Scientist: The target is a GNAT family N-acetyltransferase from Actinomycetes, possibly one domain of it: MRRKRTAGASREPTPARGTLVHVSYDSPAARELTRALHAEQRATYGRADDPEATEPAEFAPPKGAFLVVVRPGGAALACGGWRTAAGATAEIKRMYVSPAARGHGLGSHILAALESDARSHGMTRVILETGVRNLAALALYTRRGYAPIAPYVAGRDPRVNRALGKPLVAGG

The starting design is a 64-residue minibinder: MSEEELILEVMEAMKDLVPFAKDKKKARELYKKYKKRKKKATLEEVQEYFLEFLDFLLEEREKQ

Structure prediction before any mutation:
């Protein structure tokens, strides 16, 4: 029998992946990430909605939620939220993964958690908008089962934004 | 994500959408056309193929 008390090195000290947590939309981590998203959207498109013009209650249970991924030590890595649009339709908003955290599946992870949370609160359908220049987001949503739907915001230009949707219940 | 990886993800996304089409044969034909064209395509051209595919699916659904 080898002595296996050895090498606590199997306890990987590598930077932990973040922890997914529910937060208030006006929490420090949510503000940090939504401000970064806003800056990126302005840099890419020249304009972006002010994230702080949205009432935090829109992303509060039971009619919404806001999720962040945070690292031990408090670094905010990624976020997203859902809110009630109409009836049992949830809208995904504020999806963002910080550049340093990209390529590790955080967007897909957050999206799945938002869908599960919305479903647990009685939502039967989820919708979202994303910019056509954000090809990675379009692919992410499509790979997660979203399909094109008619625009749901008046005045949207389909050469700039696309709307996608997905049922949350499949027959049941 | 590299440009090459993004192109591959977009192609997989289009493939994943084929079952959602009403006319799956037409959707498969469009997918194959874009798959052939991507071999010499820029990222912007692949983006256009994807948007065209999304338009096909949306228009098909709106004719119900």
């Amino acid at each position: 029998m080898r002595r296996k008390r050895t090498a606590g090195a199997s306890r990987e000290p590598t930077p932990a992946r973040g922890t997914l947590v529910h937060v208030s939309y006006d929490s420090p981590a949510a503000r940090e990430l939504t401000r970064a998203l806003h800056a990126e959207q302005r840099a890419t498109y020249g304009r972006a909605d002010d994230p702080e013009a949205t009432e935090p209650a829109e992303f509060a249970p039971p009619k919404g939620a806001f999720l962040v991924v945070v690292r031990p030590g408090g670094a905010a890595l990624a976020c997203g939220g859902w809110r009630t649009a109409a009836g049992a339709t949830a809208e995904i908003k504020r999806m963002y993964v910080s550049p340093a955290a990209r390529g590790h599946g955080l967007g897909s992870h957050i999206l799945a958690a938002l869908e599960s949370d919305a479903r647990s609160h009685g939502m039967t359908r989820v919708i979202l908008e994303t910019g056509v220049r954000n090809l990675a987001a379009l692919a992410l949503y499509t790979r997660r089962g979203y399909a094109p739907i008619a625009p749901y915001v008046a005045g949207r230009d389909p050469r700039v934004n696309r709307a996608l949707g997905k049922p949350l219940v499949a027959g049941g | 994500m590299s440009e090459e990886e993004l192109i591959l993800e977009v192609m997989e996304a289009m493939k994943d959408l084929v079952p959602f089409a009403k006319d799956k044969k037409k959707a498969r034909e469009l997918y194959k056309k874009y798959k052939k064209r991507k071999k010499k395509a820029t990222l912007e051209e692949v983006q256009e193929y994807f948007l065209e595919f999304l338009d096909f699916l949306l228009e098909e659904r709106e004719k119900q």

How does it sit?

Colleague: Its first and third helices cover a mostly hydrophobic patch including Leu135, Leu138 and Pro148, with salt bridges to Arg143 and Arg162. Residues numbered above 100 are the target's, and the rest are the binder's. All structures and binding outcomes here are computed estimates, not measurements.

Scientist: The first step combines D16Y, L17V, L54I and D55K. Asp16 pairs with Arg143 and Asp55 with Arg162, while Leu17 touches Thr142 and Ala147, and Leu54 touches Pro148. What happens?

Colleague: This is predicted to weaken binding greatly, leaving no reliable pose. Removing two acids and putting lysine near an arginine may contribute.

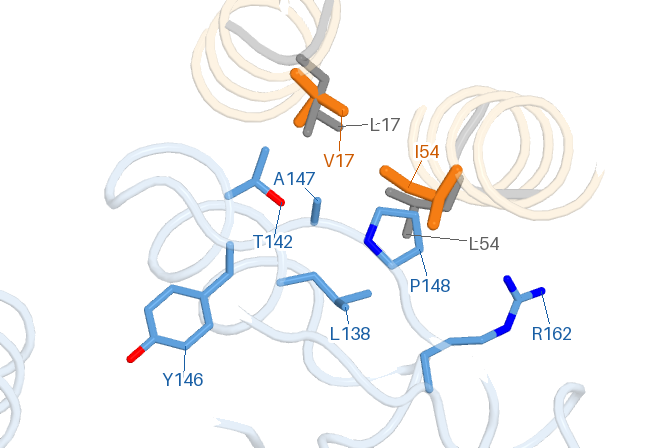
L54I and L17V overlaid on the earlier pose near Thr142, Ala147 and Pro148, with old side chains gray, new ones orange and target residues blue. Each close-up shows one of several predicted models, with close polar atoms joined by dashes; the discussion ignores those that don't recur across predictions.

Scientist: What about V10I with L51K? Val10 rests on Leu135, and Leu51 on Val132 and Arg162.

Colleague: Binding is predicted to weaken sharply, and the binder's placement becomes uncertain. Lysine may suit that greasy, positively charged spot poorly, though Ile10 could share the blame.

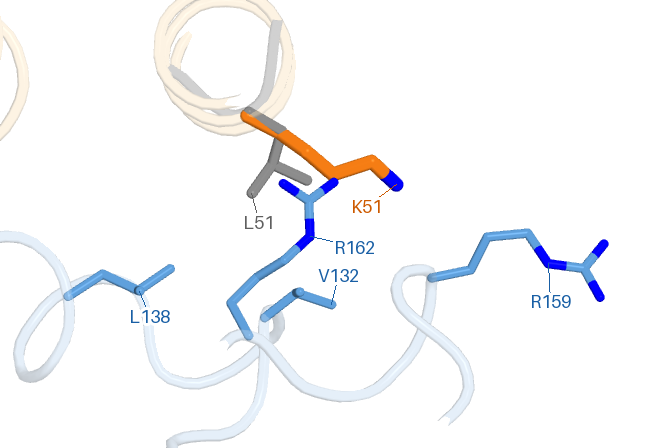
L51K overlaid on the earlier pose near Val132 and Arg162.

Scientist: And L6F, where leucine lies against Leu135 and Ala136?

Colleague: That alone is predicted to weaken binding greatly. Phenylalanine keeps both neighbors, but Glu12 loses Arg143. Perhaps the larger ring nudges the first helix.

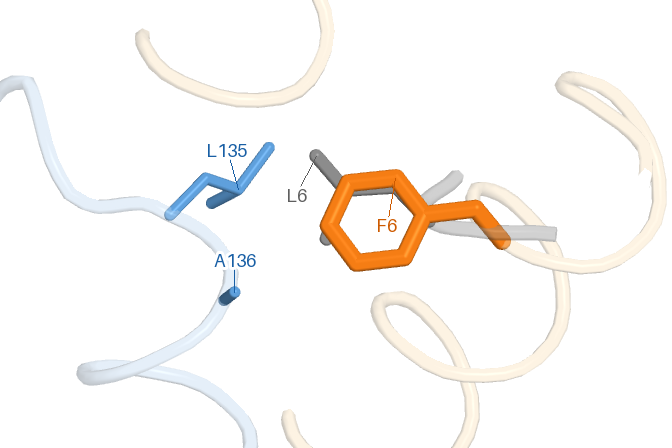
L6F beside Leu135 and Ala136.

Scientist: Take L17I and L51M, at the leucines meeting Thr142 and Ala147, and Val132 and Arg162, respectively.

Colleague: The pair is predicted to weaken binding. Both keep their partners, but Phe50 slips off Leu135, suggesting that shape matters even among similar hydrophobic residues.

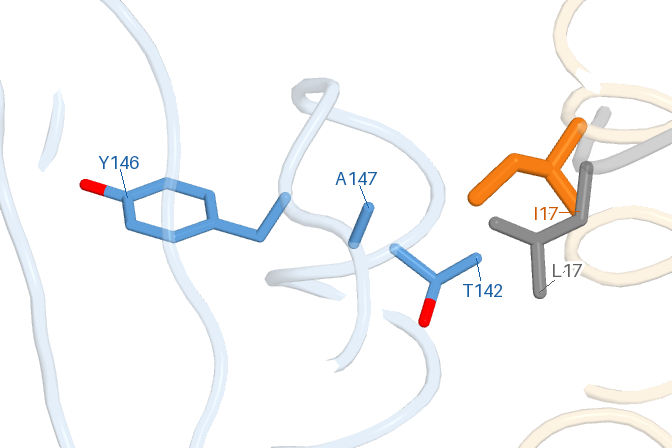
L17I beside Thr142 and Ala147.

Scientist: Next are E9K, L43A, L54G and E62D. Glu9 pairs with Arg143, Leu43 touches Leu135, Leu54 touches Pro148, and Glu62 just grazes Ala150.

Colleague: They are predicted to weaken binding severely, with no dependable pose. Charge reversal, lost packing and a helix-destabilizing glycine are all plausible causes.

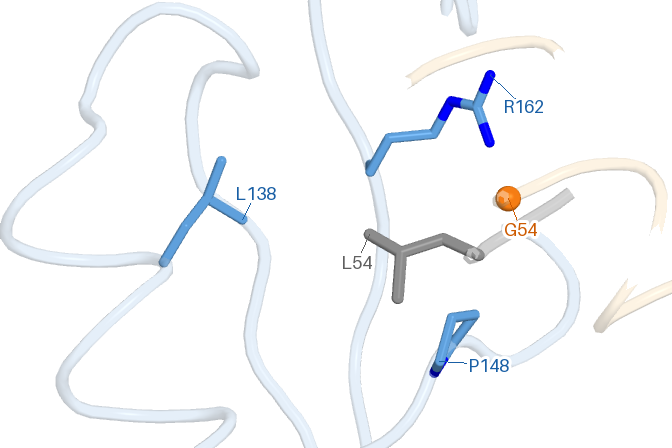
L54G near Leu138, Pro148 and Arg162.

Scientist: How do Q47I and D55Q fare? Gln47 hydrogen-bonds to the Val132 backbone and touches Leu135, and Asp55 has its Arg162 bridge.

Colleague: Much weaker binding is predicted, without a settled pose. Isoleucine's side chain cannot donate that hydrogen bond and glutamine lacks the charge, so either could matter.

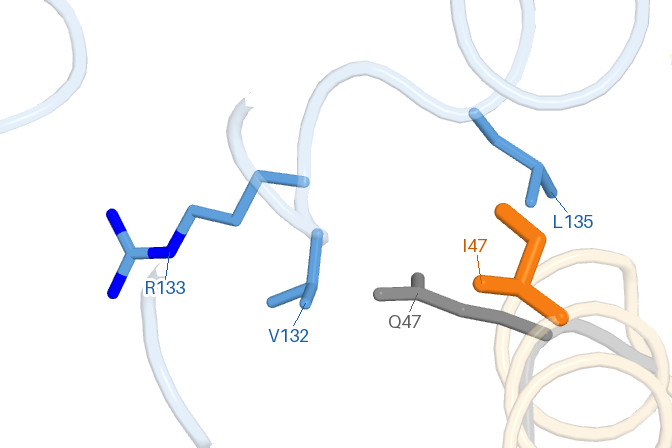
Q47I overlaid on the earlier pose near Val132, Arg133 and Leu135.

Scientist: Consider V10M, L17S, D55Y and L57Y. The old residues meet Leu135, Thr142 and Ala147, Arg162, and Pro148, in that order.

Colleague: This set is predicted to weaken binding greatly, and no trustworthy arrangement emerges. Lost charge and altered packing are possible reasons, but cannot be separated.

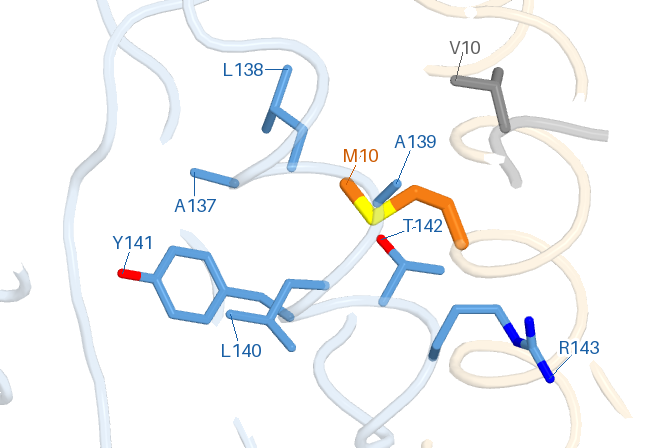
V10M overlaid on the earlier pose near Ala139, Thr142 and Arg143.

Scientist: Then E12Q, F50Y, L57I and L58W? Glu12 leans on Arg143, and Phe50 on Leu135, Leu138 and Thr142. Both leucines touch Pro148, and Leu58 also reaches Ile149.

Colleague: Together they are predicted to weaken binding. Tyr50 hydrogen-bonds to Thr142, Trp58 adds Ala150, and Leu54 gains Arg162 and Leu164. However, Tyr50 leaves Leu135 and Leu17 leaves Ala147. Extra contacts evidently need not mean a better fit.

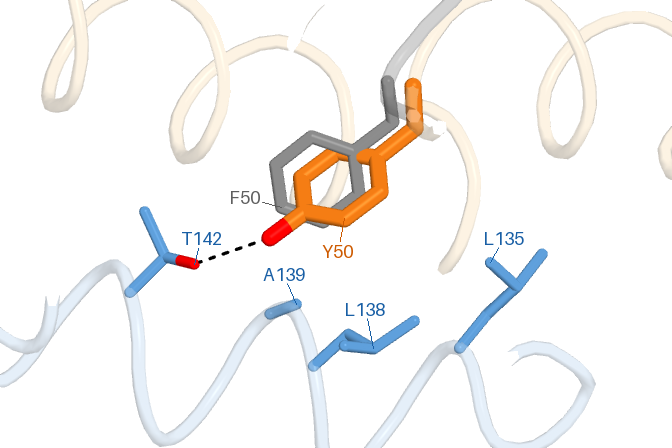
F50Y among Leu135, Leu138, Ala139 and Thr142.

Scientist: What of Q47R, replacing the glutamine that touches Leu135 and bonds to the Val132 backbone?

Colleague: It is predicted to strengthen binding, and this design becomes the current lead. Arginine keeps the same contacts, so they don't explain the gain. Its long, flexible chain may present the hydrogen bond donor more favorably.

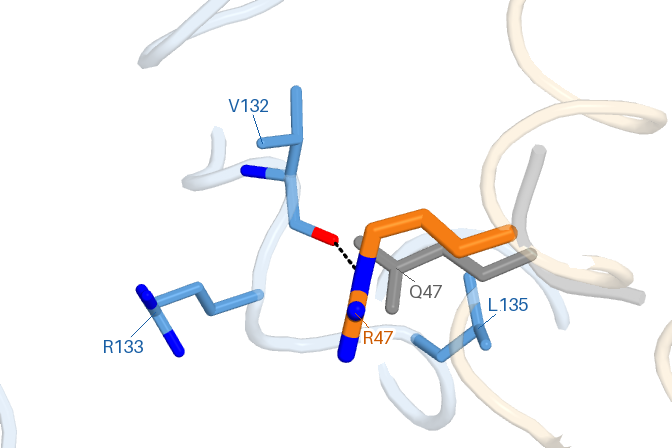
Q47R beside Val132, Arg133 and Leu135.

Scientist: On that lead, suppose V10S and D55N replace the valine on Leu135 and the aspartate paired with Arg162.

Colleague: Binding is predicted to weaken greatly. The binder adopts another pose, with Ser10 against Pro148 and Asn55 lacking a steady partner. Losing a hydrophobic contact and a salt bridge together may unseat it.

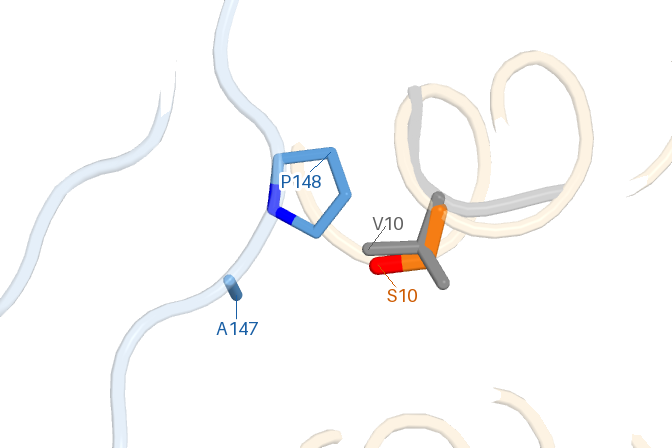
V10S near Ala147 and Pro148, with the old binder overlaid on the new pose.

Scientist: How about M14I and L54Y? Met14 has no consistent target contact, and Leu54 touches Pro148.

Colleague: These are predicted to strengthen binding, and both join the current lead. Tyr54 keeps Pro148, reaches Arg162, Ala163 and Leu164, and hydrogen-bonds to the backbones of Ile149 and Ala163, although Leu58 loses Pro148. The ring and hydroxyl probably help, but Ile14, still without a partner, could act indirectly.

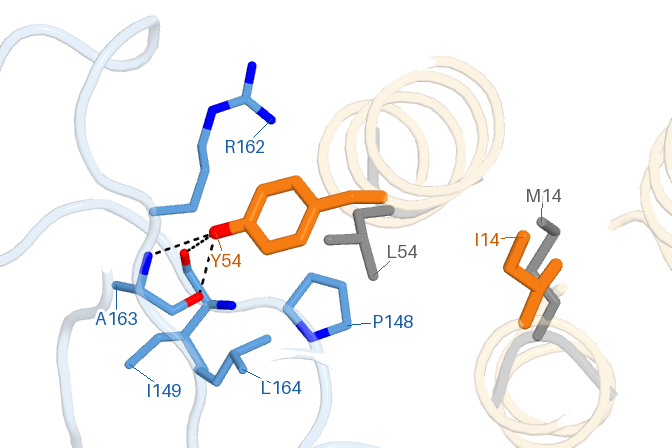
L54Y and M14I, shown with Pro148, Ile149, Arg162, Ala163 and Leu164.

Scientist: And V10A with E12K, at the residues touching Leu135 and Arg143, respectively?

Colleague: The prediction is far weaker binding, with no reliable placement. Lysine may be repelled by Arg143, though its effect isn't isolated.

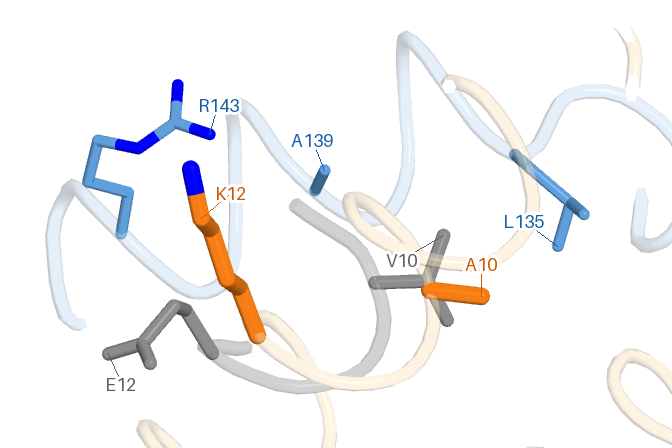
V10A and E12K near Leu135, Ala139 and Arg143.

Scientist: Another step has A13Q, F50S, Y54I and L58Y. Ala13 nestles against Ala139, Thr142 and Arg143, and Phe50 now touches Leu138 and Thr142. Tyr54 has the contacts you just described, and Leu58 meets Ile149.

Colleague: That combination is predicted to weaken binding drastically, and the pose is unresolved. Glutamine may crowd alanine's niche, while two central aromatic rings disappear.

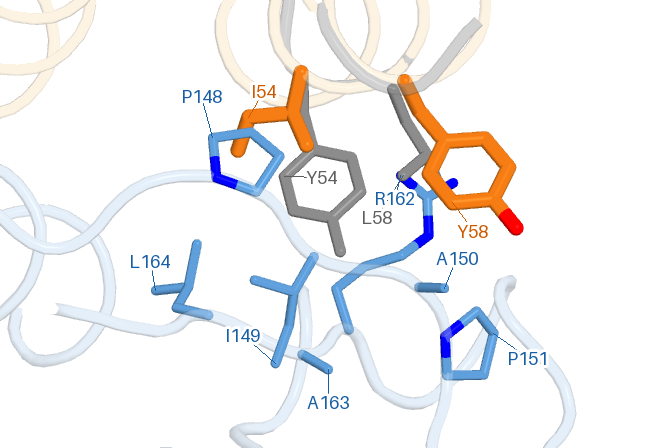
Y54I and L58Y overlaid on the earlier pose near Pro148, Ile149 and Arg162.

Scientist: What if E9D and V10A shorten the residues meeting Arg143 and Leu135?

Colleague: They are predicted to weaken binding. Both contacts survive and Phe50 regains Leu135, but Leu17 loses Ala147. The shorter side chains may change how the helix settles.

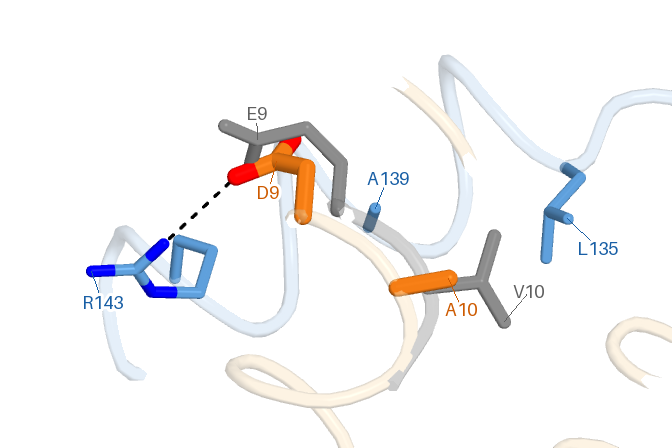
E9D and V10A beside Leu135, Ala139 and Arg143.

Scientist: Now take E9D and V10A together with Y49W and F50L. Tyr49 has no steady target partner, and the lead's Phe50 touches Leu138 and Thr142.

Colleague: This is predicted to strengthen binding, so all four substitutions enter the current lead. Asp9 and Ala10 keep their partners, Leu50 retains only Leu138, and Trp49 makes no steady target contact. Tyr54 trades its backbone bonds for a hydrogen bond to Thr142 and packing against Leu138. Leu58 regains Pro148, while Leu43 leaves Leu135.

Since E9D and V10A alone fare worse, Y49W, F50L or both make the difference in this background. Perhaps the smaller Leu50 makes room for Tyr54.

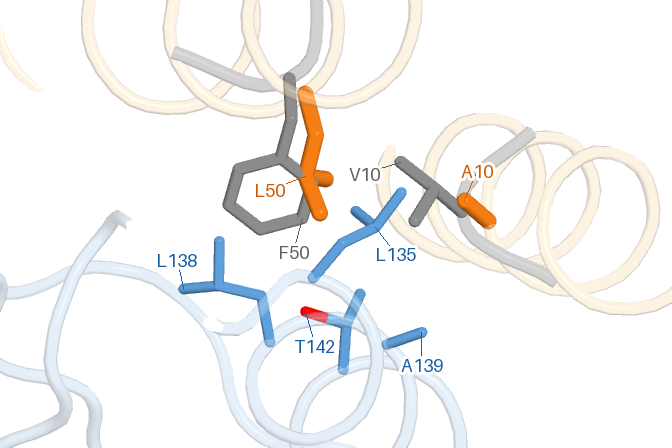
F50L and V10A beside Leu135, Leu138, Ala139 and Thr142.

Scientist: And L58V, where leucine spans Pro148 and Ile149?

Colleague: It is predicted to weaken binding greatly. Valine keeps Pro148 but loses Ile149, probably because it is too short. It also favors helices less than leucine does.

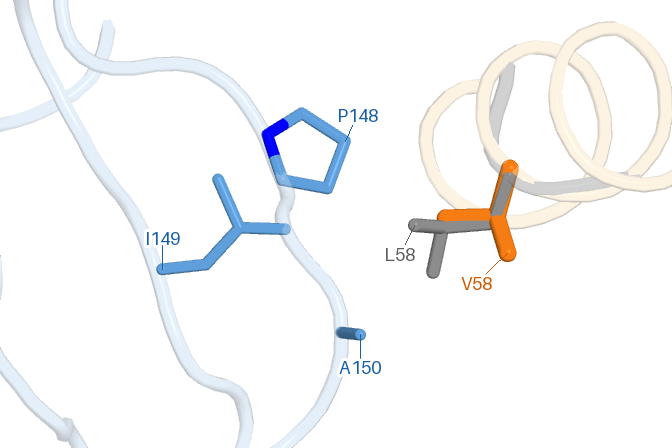
L58V beside Pro148, Ile149 and Ala150.

Scientist: Which design is best overall?

Colleague: The one carrying E9D, V10A, M14I, Q47R, Y49W, F50L and L54Y. It has a confidently modelled interface and is predicted to bind far more strongly than the start.

Its sequence is: MSEEELILDAMEAIKDLVPFAKDKKKARELYKKYKKRKKKATLEEVREWLLEFYDFLLEEREKQ

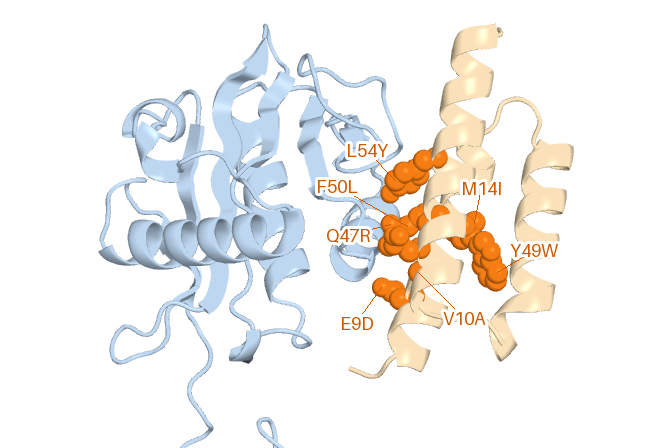
The final complex, with the target pale blue, the binder pale orange and side chains differing from the start as orange spheres.

Scientist: So what does this target want from a binder?

Colleague: The predictions favor hydrophobic packing flanked by acids. Asp9 and Asp16 pair with Arg143, with Glu12 alongside, and Asp55 pairs with Arg162. Leucines at 6, 17, 50, 51, 57 and 58 cover the patch, with small residues at 10 and 13, and Phe20 against Ala147. Arg47 and Arg61 donate hydrogen bonds to the backbones of Val132 and Pro148. Position 54 seems to suit tyrosine, which offers both a ring and a hydroxyl.

The clearest things to avoid are phenylalanine at 6 and valine at 58. The predictions also disfavor lysine near the target's arginines and removing the acid at 55, though that evidence comes only from combined substitutions.